Interviewer: The target is thioredoxin from Alphaproteobacteria: MSIWKKPKKNYTNIRVNMAVLNISDHDFEEKVLKDKNIVLCDFWAEWCGPCKQISPILEELSEELQENKIMIAKVNIDDNPETPSKFGIMSIPTLLLFKEGKLVSTQVGLQQKKDLKSWIETYI

The starting binder is a nanobody, numbered sequentially along its chain: QVQLQESGGGLVQAGGSLRLSCAASGNIGIIIYAGWYRQAPGKERELVAGIPLSGSTNYADSVKGRFTISRDNAKNTVYLQMNSLKPEDTAVYYCAVYVRYSGYPGREYAYWGQGTQVTVSS

The predicted pose of the binder on its target:
């Protein structure tokens, strides 16, 4: 009895997820301010507990809203101290929502997925 | 609600040492993270060293092996020991802390000092 083997599927698939990017002080203008779509900037750090709770929520939202061309820009404040200073970030996590390169809304602190999704959808 | 006071800066010859201190006062809560940052003339601010409440300290590559960050929780004070100083270490050095308050568990609040000048002459 010959059973052909299915190719092992990689759990991640070969689909490129362009919706979540790590952004630096040096490429913020090009990747966020010159983007023609919606960009959600997440200011975070490795030592920030609430930031780690919101991160998987943002990844889920990036997949659910992929057809809306929404990018999640993750800005690590330890590696990139200029951008948070420029935008007056006073606590983390802080989420800045940009539309066509303009800051249109801010959410501060840990939020529930439902509330974040509704918030983002207001600007679609 | 937290005030930070840096001290220990000044003028030093290349190869010398300085120790910076950052004393926190006010409604301190729990200091989850403390860091030293610097900004040289004409340059952007950069993280020099960080010390979380739990986990490993981290350092900029340019200072590894020369600088040591530490904290004294009883005094609410953060230190930066700077050895083998180079002219390129010349900058204003800023202390920052991130604080968690029990009534506000969803975020870490940032507080910054006003900075202390370090000048390393050749």
């Amino acid at each position: 009895m010959s059973i052909w083997k299915k190719p092992k599927k990689n759990y991640t698939n070969i689909r490129v997820n362009m919706a979540v990017l790590n952004i630096s002080d040096h490429d913020f203008e090009e990747k966020v301010l010159k983007d023609k779509n919606i960009v959600l900037c997440d200011f975070w750090a490795e030592w920030c507990g609430p930031c780690k709770q919101i991160s998987p929520i943002l990844e889920e939202l990036s997949e659910e809203l992929q057809e809306n061309k929404i990018m999640i820009a993750k800005v690590n404040i330890d590696d990139n101290p200029e951008t948070p200073s420029k935008f007056g970030i006073m606590s983390i996590p802080t989420l800045l929502l940009f539309k066509e390169g303009k800051l249109v809304s801010t959410q501060v602190g840990l939020q529930q997925k439902k509330d974040l999704k509704s918030w983002i959808e207001t600007y679609i | 609600q937290v005030q930070l006071q840096e001290s220990g800066g000044g003028l030093v010859q290349a190869g010398g040492s300085l120790r910076l201190s950052c004393a926190a006062s006010g409604n301190i809560g729990i200091i989850i993270y403390a860091g030293w940052y610097r900004q040289a003339p004409g340059k952007e601010r950069e993280l020099v060293a960080g010390i979380p409440l739990s986990g490993s300290t981290n350092y900029a590559d340019s200072v590894k092996g020369r600088f040591t960050i530490s904290r004294d929780n009883a005094k609410n004070t953060v230190y930066l020991q700077m050895n083998s100083l180079k002219p390129e270490d010349t900058a204003v050095y800023y202390c920052a802390v991130y604080v968690r308050y029990s009534g506000y568990p969803g975020r870490e609040y940032a507080y910054w000092g006003q900075g202390t000048q370090v000048t390393v002459s050749s």

Designer: Every structure and outcome here comes from prediction, not from measurement.

Interviewer: Should I expect Tyr98→Asn, in the binder's CDR3 loop, to boost binding?

Designer: No, expect a steep decline. Tyr98 rests against the target's Trp47, Ile77 and Ile92, and with asparagine there is no reliable model of the complex. A small polar side chain probably cannot cover that hydrophobic patch. The starting design remains our baseline.

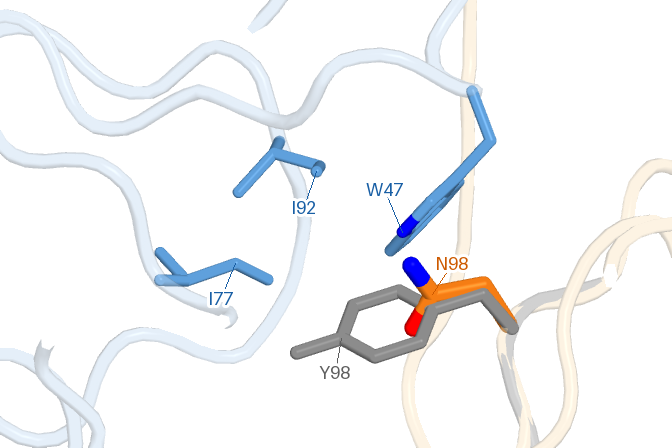
Tyr98→Asn overlaid on the baseline pose near Trp47, Ile77 and Ile92, with the old side chain gray, the new one orange and target residues blue. Here and below, any dashes link polar atoms that lie close in one sampled model; the text counts only contacts that most of the models share.

Interviewer: What do Tyr98→Met and Ala110→Trp together do to the strength of the complex?

Designer: They are predicted to weaken it greatly, leaving its geometry uncertain. The binder's Ala110, also in CDR3, touches the target's Met90 and shares a backbone hydrogen bond with it. Tryptophan might crowd that pairing, or methionine might be a poor substitute for the ring at 98.

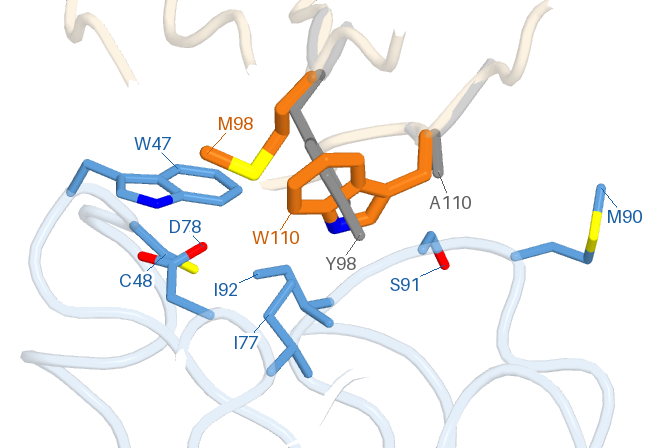
Tyr98→Met and Ala110→Trp overlaid on the baseline pose near target Trp47, Ile77, Met90 and Ile92.

Interviewer: Assume Gly106→Ala and Glu108→Ser were introduced in CDR3. Is binding predicted to drop?

Designer: Yes, sharply, and no convincing pose emerges. In the baseline, Gly106 forms a backbone hydrogen bond with the target's Leu110. Glu108 forms one with the target's Ile92 and lies against Trp47, Cys48, Pro50 and Ile92. Serine offers less packing surface and alanine restricts the backbone, so either could be responsible.

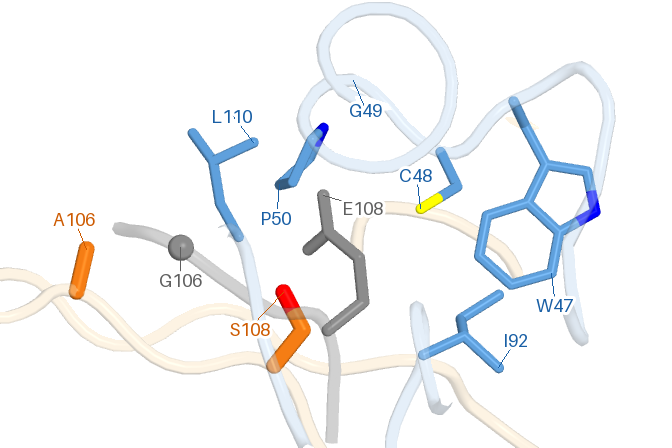
Gly106→Ala and Glu108→Ser overlaid on the baseline pose near target Trp47, Pro50, Ile92 and Leu110.

Interviewer: Should I expect Gly106→Phe to boost binding?

Designer: No, expect a large decline. The model no longer places the binder with confidence. Glycine's bond to the target's Leu110 needs no side chain, so perhaps this version of the loop cannot keep its shape while accommodating a ring.

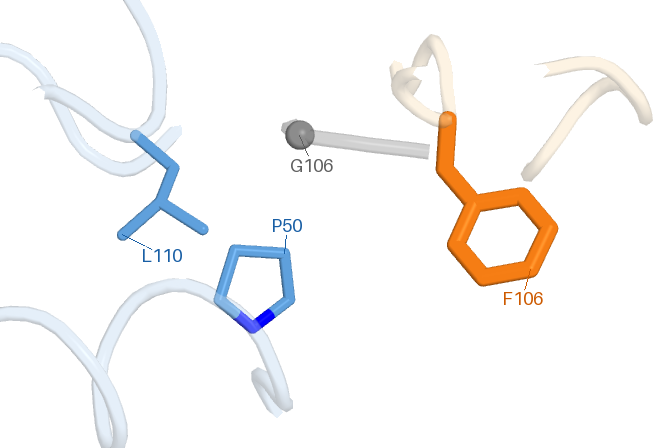
Gly106→Phe overlaid on the baseline pose near target Pro50 and Leu110.

Interviewer: What do Arg107→Thr and Ala110→Asp do to the complex?

Designer: They weaken it severely in the prediction, with no dependable pose. Arg107 in CDR3 lies along the target's Ser91, Val108 and Gly109. Threonine has much less reach, while aspartate would put a charge beside the target's hydrophobic Met90. I cannot separate the two effects.

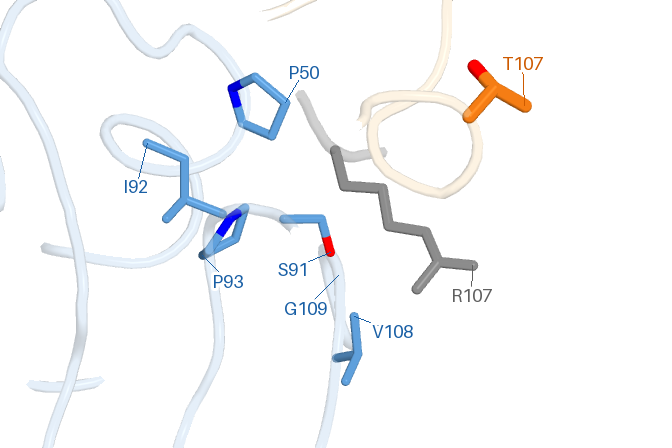
Arg107→Thr overlaid on the baseline pose near target Ser91, Val108 and Gly109.

Interviewer: Assume Tyr98→Gln and Glu108→Leu were introduced. Is binding predicted to drop?

Designer: Yes, a long way, and the binder's placement is again uncertain. Both original residues touch the target's Trp47 and Ile92. Losing the aromatic ring is a plausible cause, given the asparagine result, but this variant alone cannot assign blame.

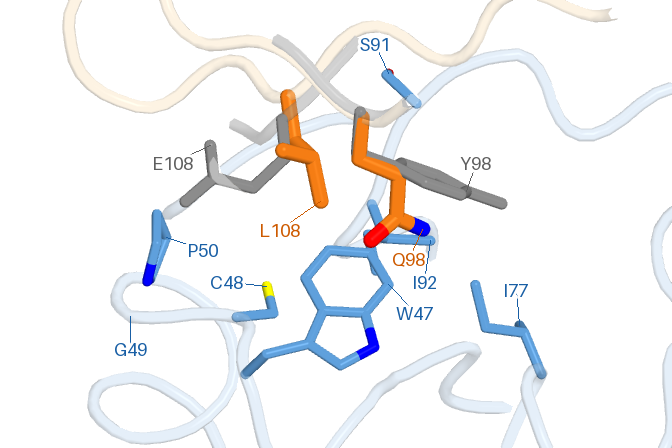
Tyr98→Gln and Glu108→Leu overlaid on the baseline pose near target Trp47, Cys48, Ile77 and Ile92.

Interviewer: Should I expect a boost from Glu108→Leu alone?

Designer: Yes, a large boost is likely, and this becomes the baseline. Leucine keeps the backbone bond to the target's Ile92 and the packing against Trp47 and Cys48, though not against Pro50 or Ile92. Elsewhere, the binder's Arg45 gains a backbone hydrogen bond to the target's Glu82, and Arg107 loses contact with the target's Ser91. This nonpolar site probably prefers leucine to a charged group that must shed water. The result also points to Tyr98→Gln as the problem in the previous pair.

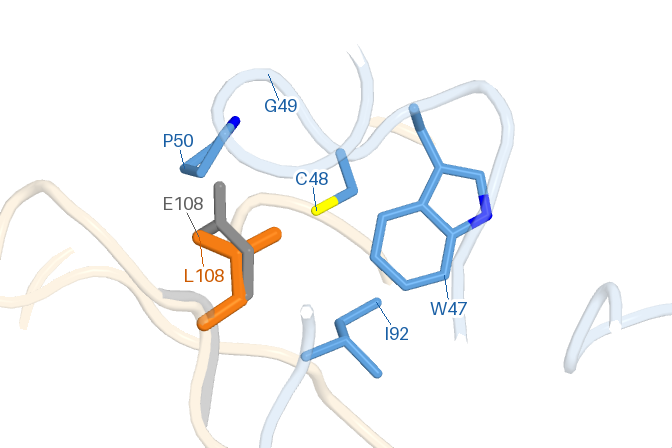
Glu108→Leu near target Trp47, Cys48, Pro50 and Ile92.

Interviewer: What does Tyr33→Ile, in CDR1, do to the complex?

Designer: It is predicted to weaken it greatly. Tyr33 leans on the target's Trp47 and hydrogen-bonds to Asp78, whereas the isoleucine variant has no trustworthy pose. A branched, wholly nonpolar side chain may be ill suited to a spot so near an aspartate.

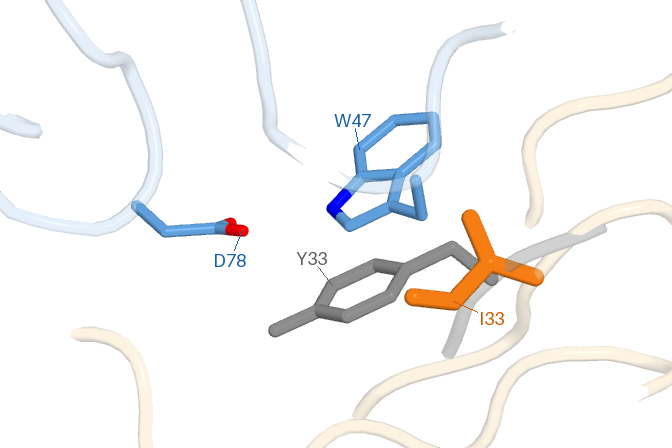
Tyr33→Ile near target Trp47 and Asp78.

Interviewer: Assume Ile32→Tyr and Gly106→Ala were introduced. Is binding predicted to drop?

Designer: Yes, steeply, with no clear binding arrangement. Ile32 in CDR1 only grazes the target's Trp47, and tyrosine might crowd it. Alanine might instead disturb the loop's bond to the target's Leu110. Both variants with Ala106 carry a second mutation, so its own effect is unknown.

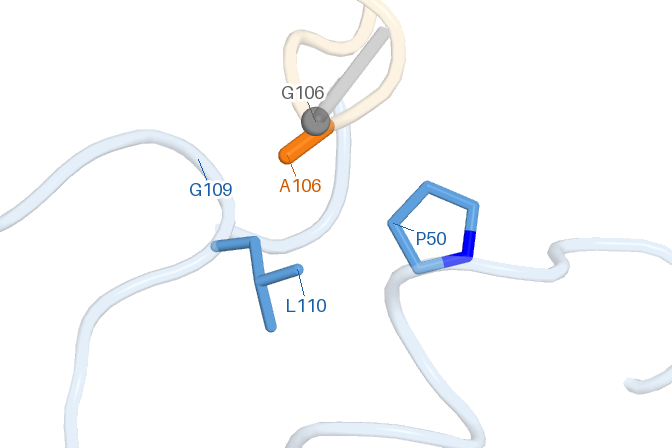
Gly106→Ala overlaid on the baseline pose near target Pro50, Gly109 and Leu110.

Interviewer: Should I expect Asn58→Lys with Arg107→Ala to boost binding?

Designer: Yes, a boost is likely, and both enter the baseline. Asn58 in CDR2 has no stable target contact, but lysine forms a salt bridge with the target's Asp79. Ala107 trades arginine's packing against the target's Val108 and Gly109 for light contact with Pro50, Ile92, Pro93 and Gly109. The binder's Ala110 gains packing against the target's Met90, while the binder's Tyr37 loses a hydrogen bond to the target's Asp78. The salt bridge is an appealing explanation, but either mutation could supply the gain.

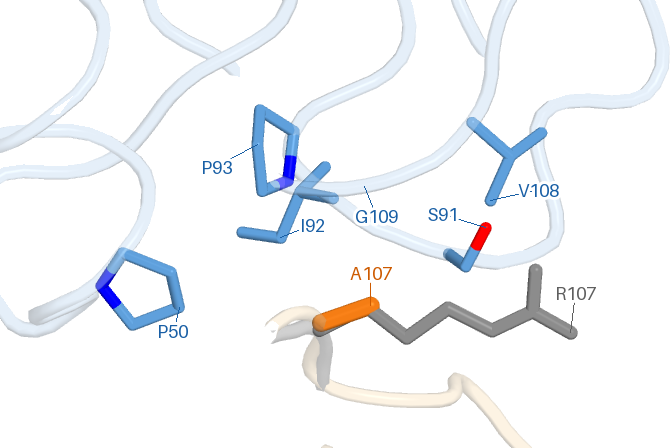
Arg107→Ala near target Pro50, Ile92, Pro93, Val108 and Gly109.

Interviewer: What do Pro105→Ala and Gly106→Trp do to the complex?

Designer: They weaken it in the model. The binder's residue 105 brushes the target's Pro50 either way. Trp106 keeps the backbone bond and adds packing against the target's Gly109 and Leu110, so the contacts don't explain the decline. Replacing proline and glycine together may change the loop's preferred shape.

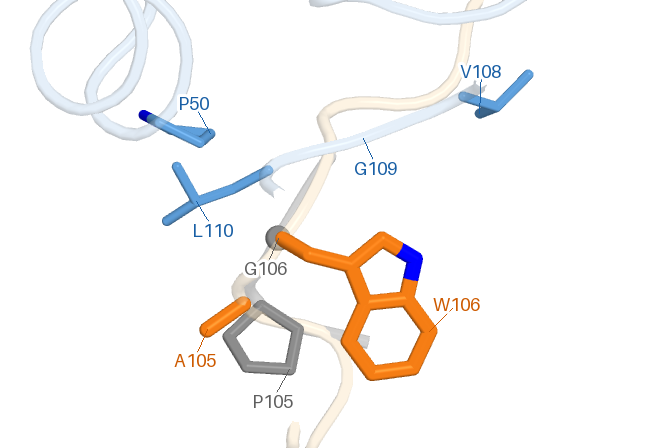
Pro105→Ala and Gly106→Trp near target Pro50, Gly109 and Leu110.

Interviewer: Assume Ala107→His were introduced. Is binding predicted to drop?

Designer: Yes, substantially. Histidine lies against the target's Val108 and Gly109, much as arginine does, and gives up alanine's light contacts with Pro50, Ile92 and Pro93. The binder's Ala110 also stops packing against the target's Met90. The ring may keep this stretch of CDR3 from settling closely.

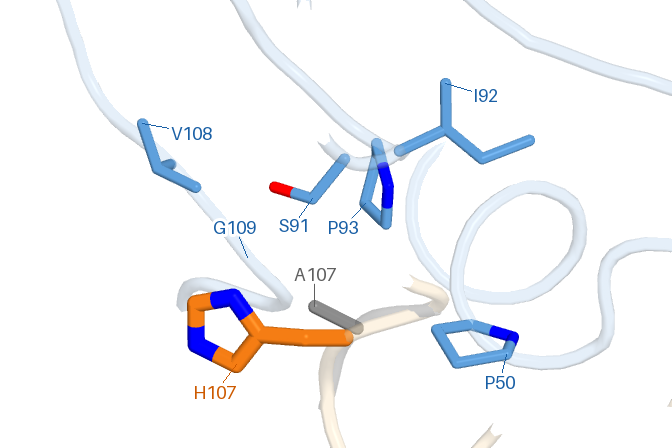
Ala107→His near target Pro50, Ile92, Pro93, Val108 and Gly109.

Interviewer: Should I expect Leu108→Ser to boost binding?

Designer: No, expect a large decline. Serine retains the backbone bond to the target's Ile92 but loses the packing against Trp47 and Cys48. A new contact between the binder's Ile32 and the target's Trp47 does not compensate. Position 108 seems to need a side chain that covers this surface, as well as its backbone bond.

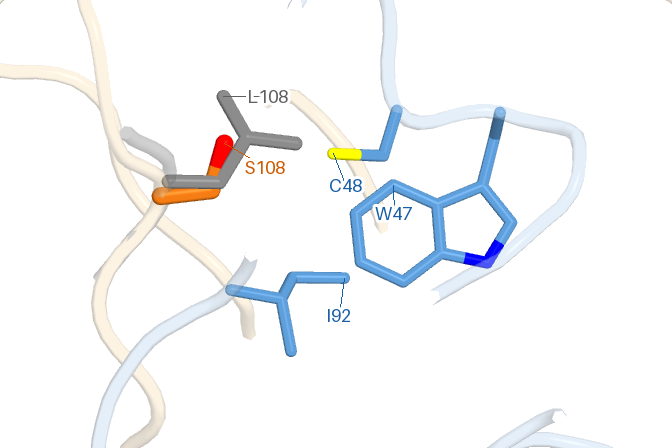
Leu108→Ser near target Trp47, Cys48 and Ile92.

Interviewer: What does Tyr33→Asn do to the complex?

Designer: It is predicted to strengthen it, so the baseline takes this mutation. Asparagine still touches the target's Trp47 but lacks the hydrogen bond to Asp78, which is evidently dispensable. The binder's Pro52 in CDR2 now meets Trp47 too. A smaller polar residue may let the two loops close around the tryptophan.

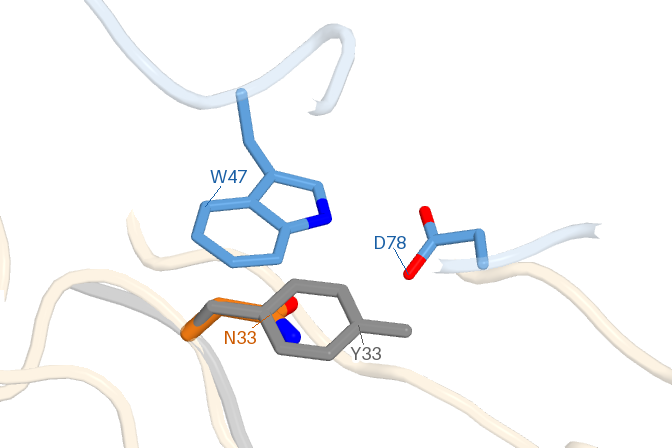
Tyr33→Asn near target Trp47 and Asp78.

Interviewer: Assume Asn33→Gln were introduced. Is binding predicted to drop?

Designer: No, it's predicted to stay about level. Glutamine presents the same amide on a longer chain and keeps the contact with the target's Trp47. There appears to be some latitude in length, but Asn33 stays.

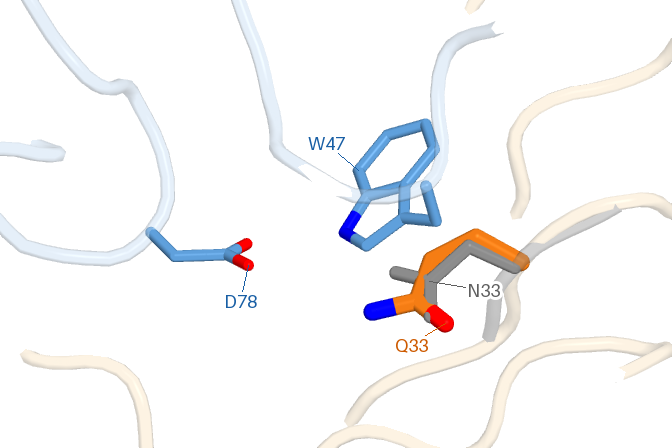
Asn33→Gln near target Trp47 and Asp78.

Interviewer: Should I expect Asn33→Ala to boost binding?

Designer: No, expect a steep decline. Alanine still touches the target's Trp47, so the contacts alone don't account for it. Tyrosine, asparagine and glutamine all fare better here than the nonpolar replacements, which suggests that a polar group matters and that smallness is not enough.

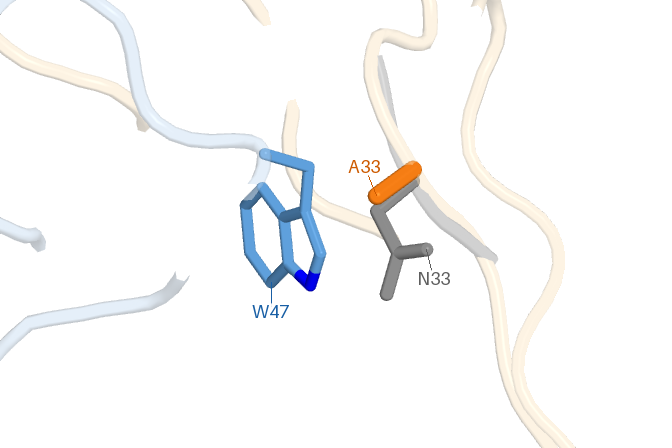
Asn33→Ala near target Trp47.

Interviewer: What does Gly106→Phe do to the complex on this baseline?

Designer: Nothing notable, by prediction, so glycine stays. Phenylalanine keeps the backbone bond to the target's Leu110 and adds packing against it, without a clear benefit. The same mutation is very damaging in the starting design, so its effect depends on context. The intervening mutations may steady the interface enough to tolerate it.

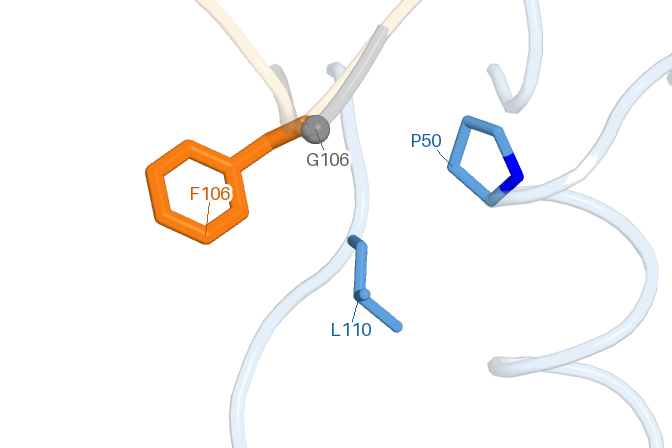
Gly106→Phe near target Pro50 and Leu110.

Interviewer: Which design comes out best overall?

Designer: The one carrying Tyr33→Asn, Asn58→Lys, Arg107→Ala and Glu108→Leu. It has a confidently modelled interface and is predicted to bind far better than the start.

Its sequence is: QVQLQESGGGLVQAGGSLRLSCAASGNIGIIINAGWYRQAPGKERELVAGIPLSGSTKYADSVKGRFTISRDNAKNTVYLQMNSLKPEDTAVYYCAVYVRYSGYPGALYAYWGQGTQVTVSS

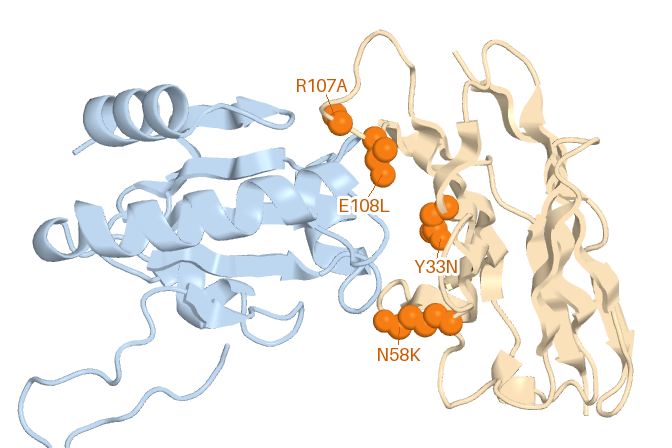
The final complex, with the target pale blue, the binder pale orange and side chains that differ from the start as orange spheres.

Interviewer: What does this target want from a binder?

Designer: The predictions favor surrounding the target's Trp47. That means an aromatic Tyr98, which also reaches Ile77 and Ile92, a hydrophobic Leu108, which also covers Cys48, and an amide at binder position 33, with Pro52 alongside.

They also favor a CDR3 held by backbone hydrogen bonds, from binder residues 106, 108 and 110 to the target's Leu110, Ile92 and Met90, respectively. Small residues serve well at 106, 107 and 110, although Ala107 is favored only as part of a pair and no variant changes 110 alone.

On the target's acidic side, the preferred design pairs Lys58 with Asp79. Its framework residues Tyr37, Arg45 and Leu47 meet the target's Pro81, Glu82 and Asp78, but no variant tests them.

The predictions argue against asparagine or glutamine at binder position 98, serine or a return to glutamate at 108, isoleucine or alanine at 33, and histidine at 107. Bulk at 106 is tolerated at best, even when it adds contacts.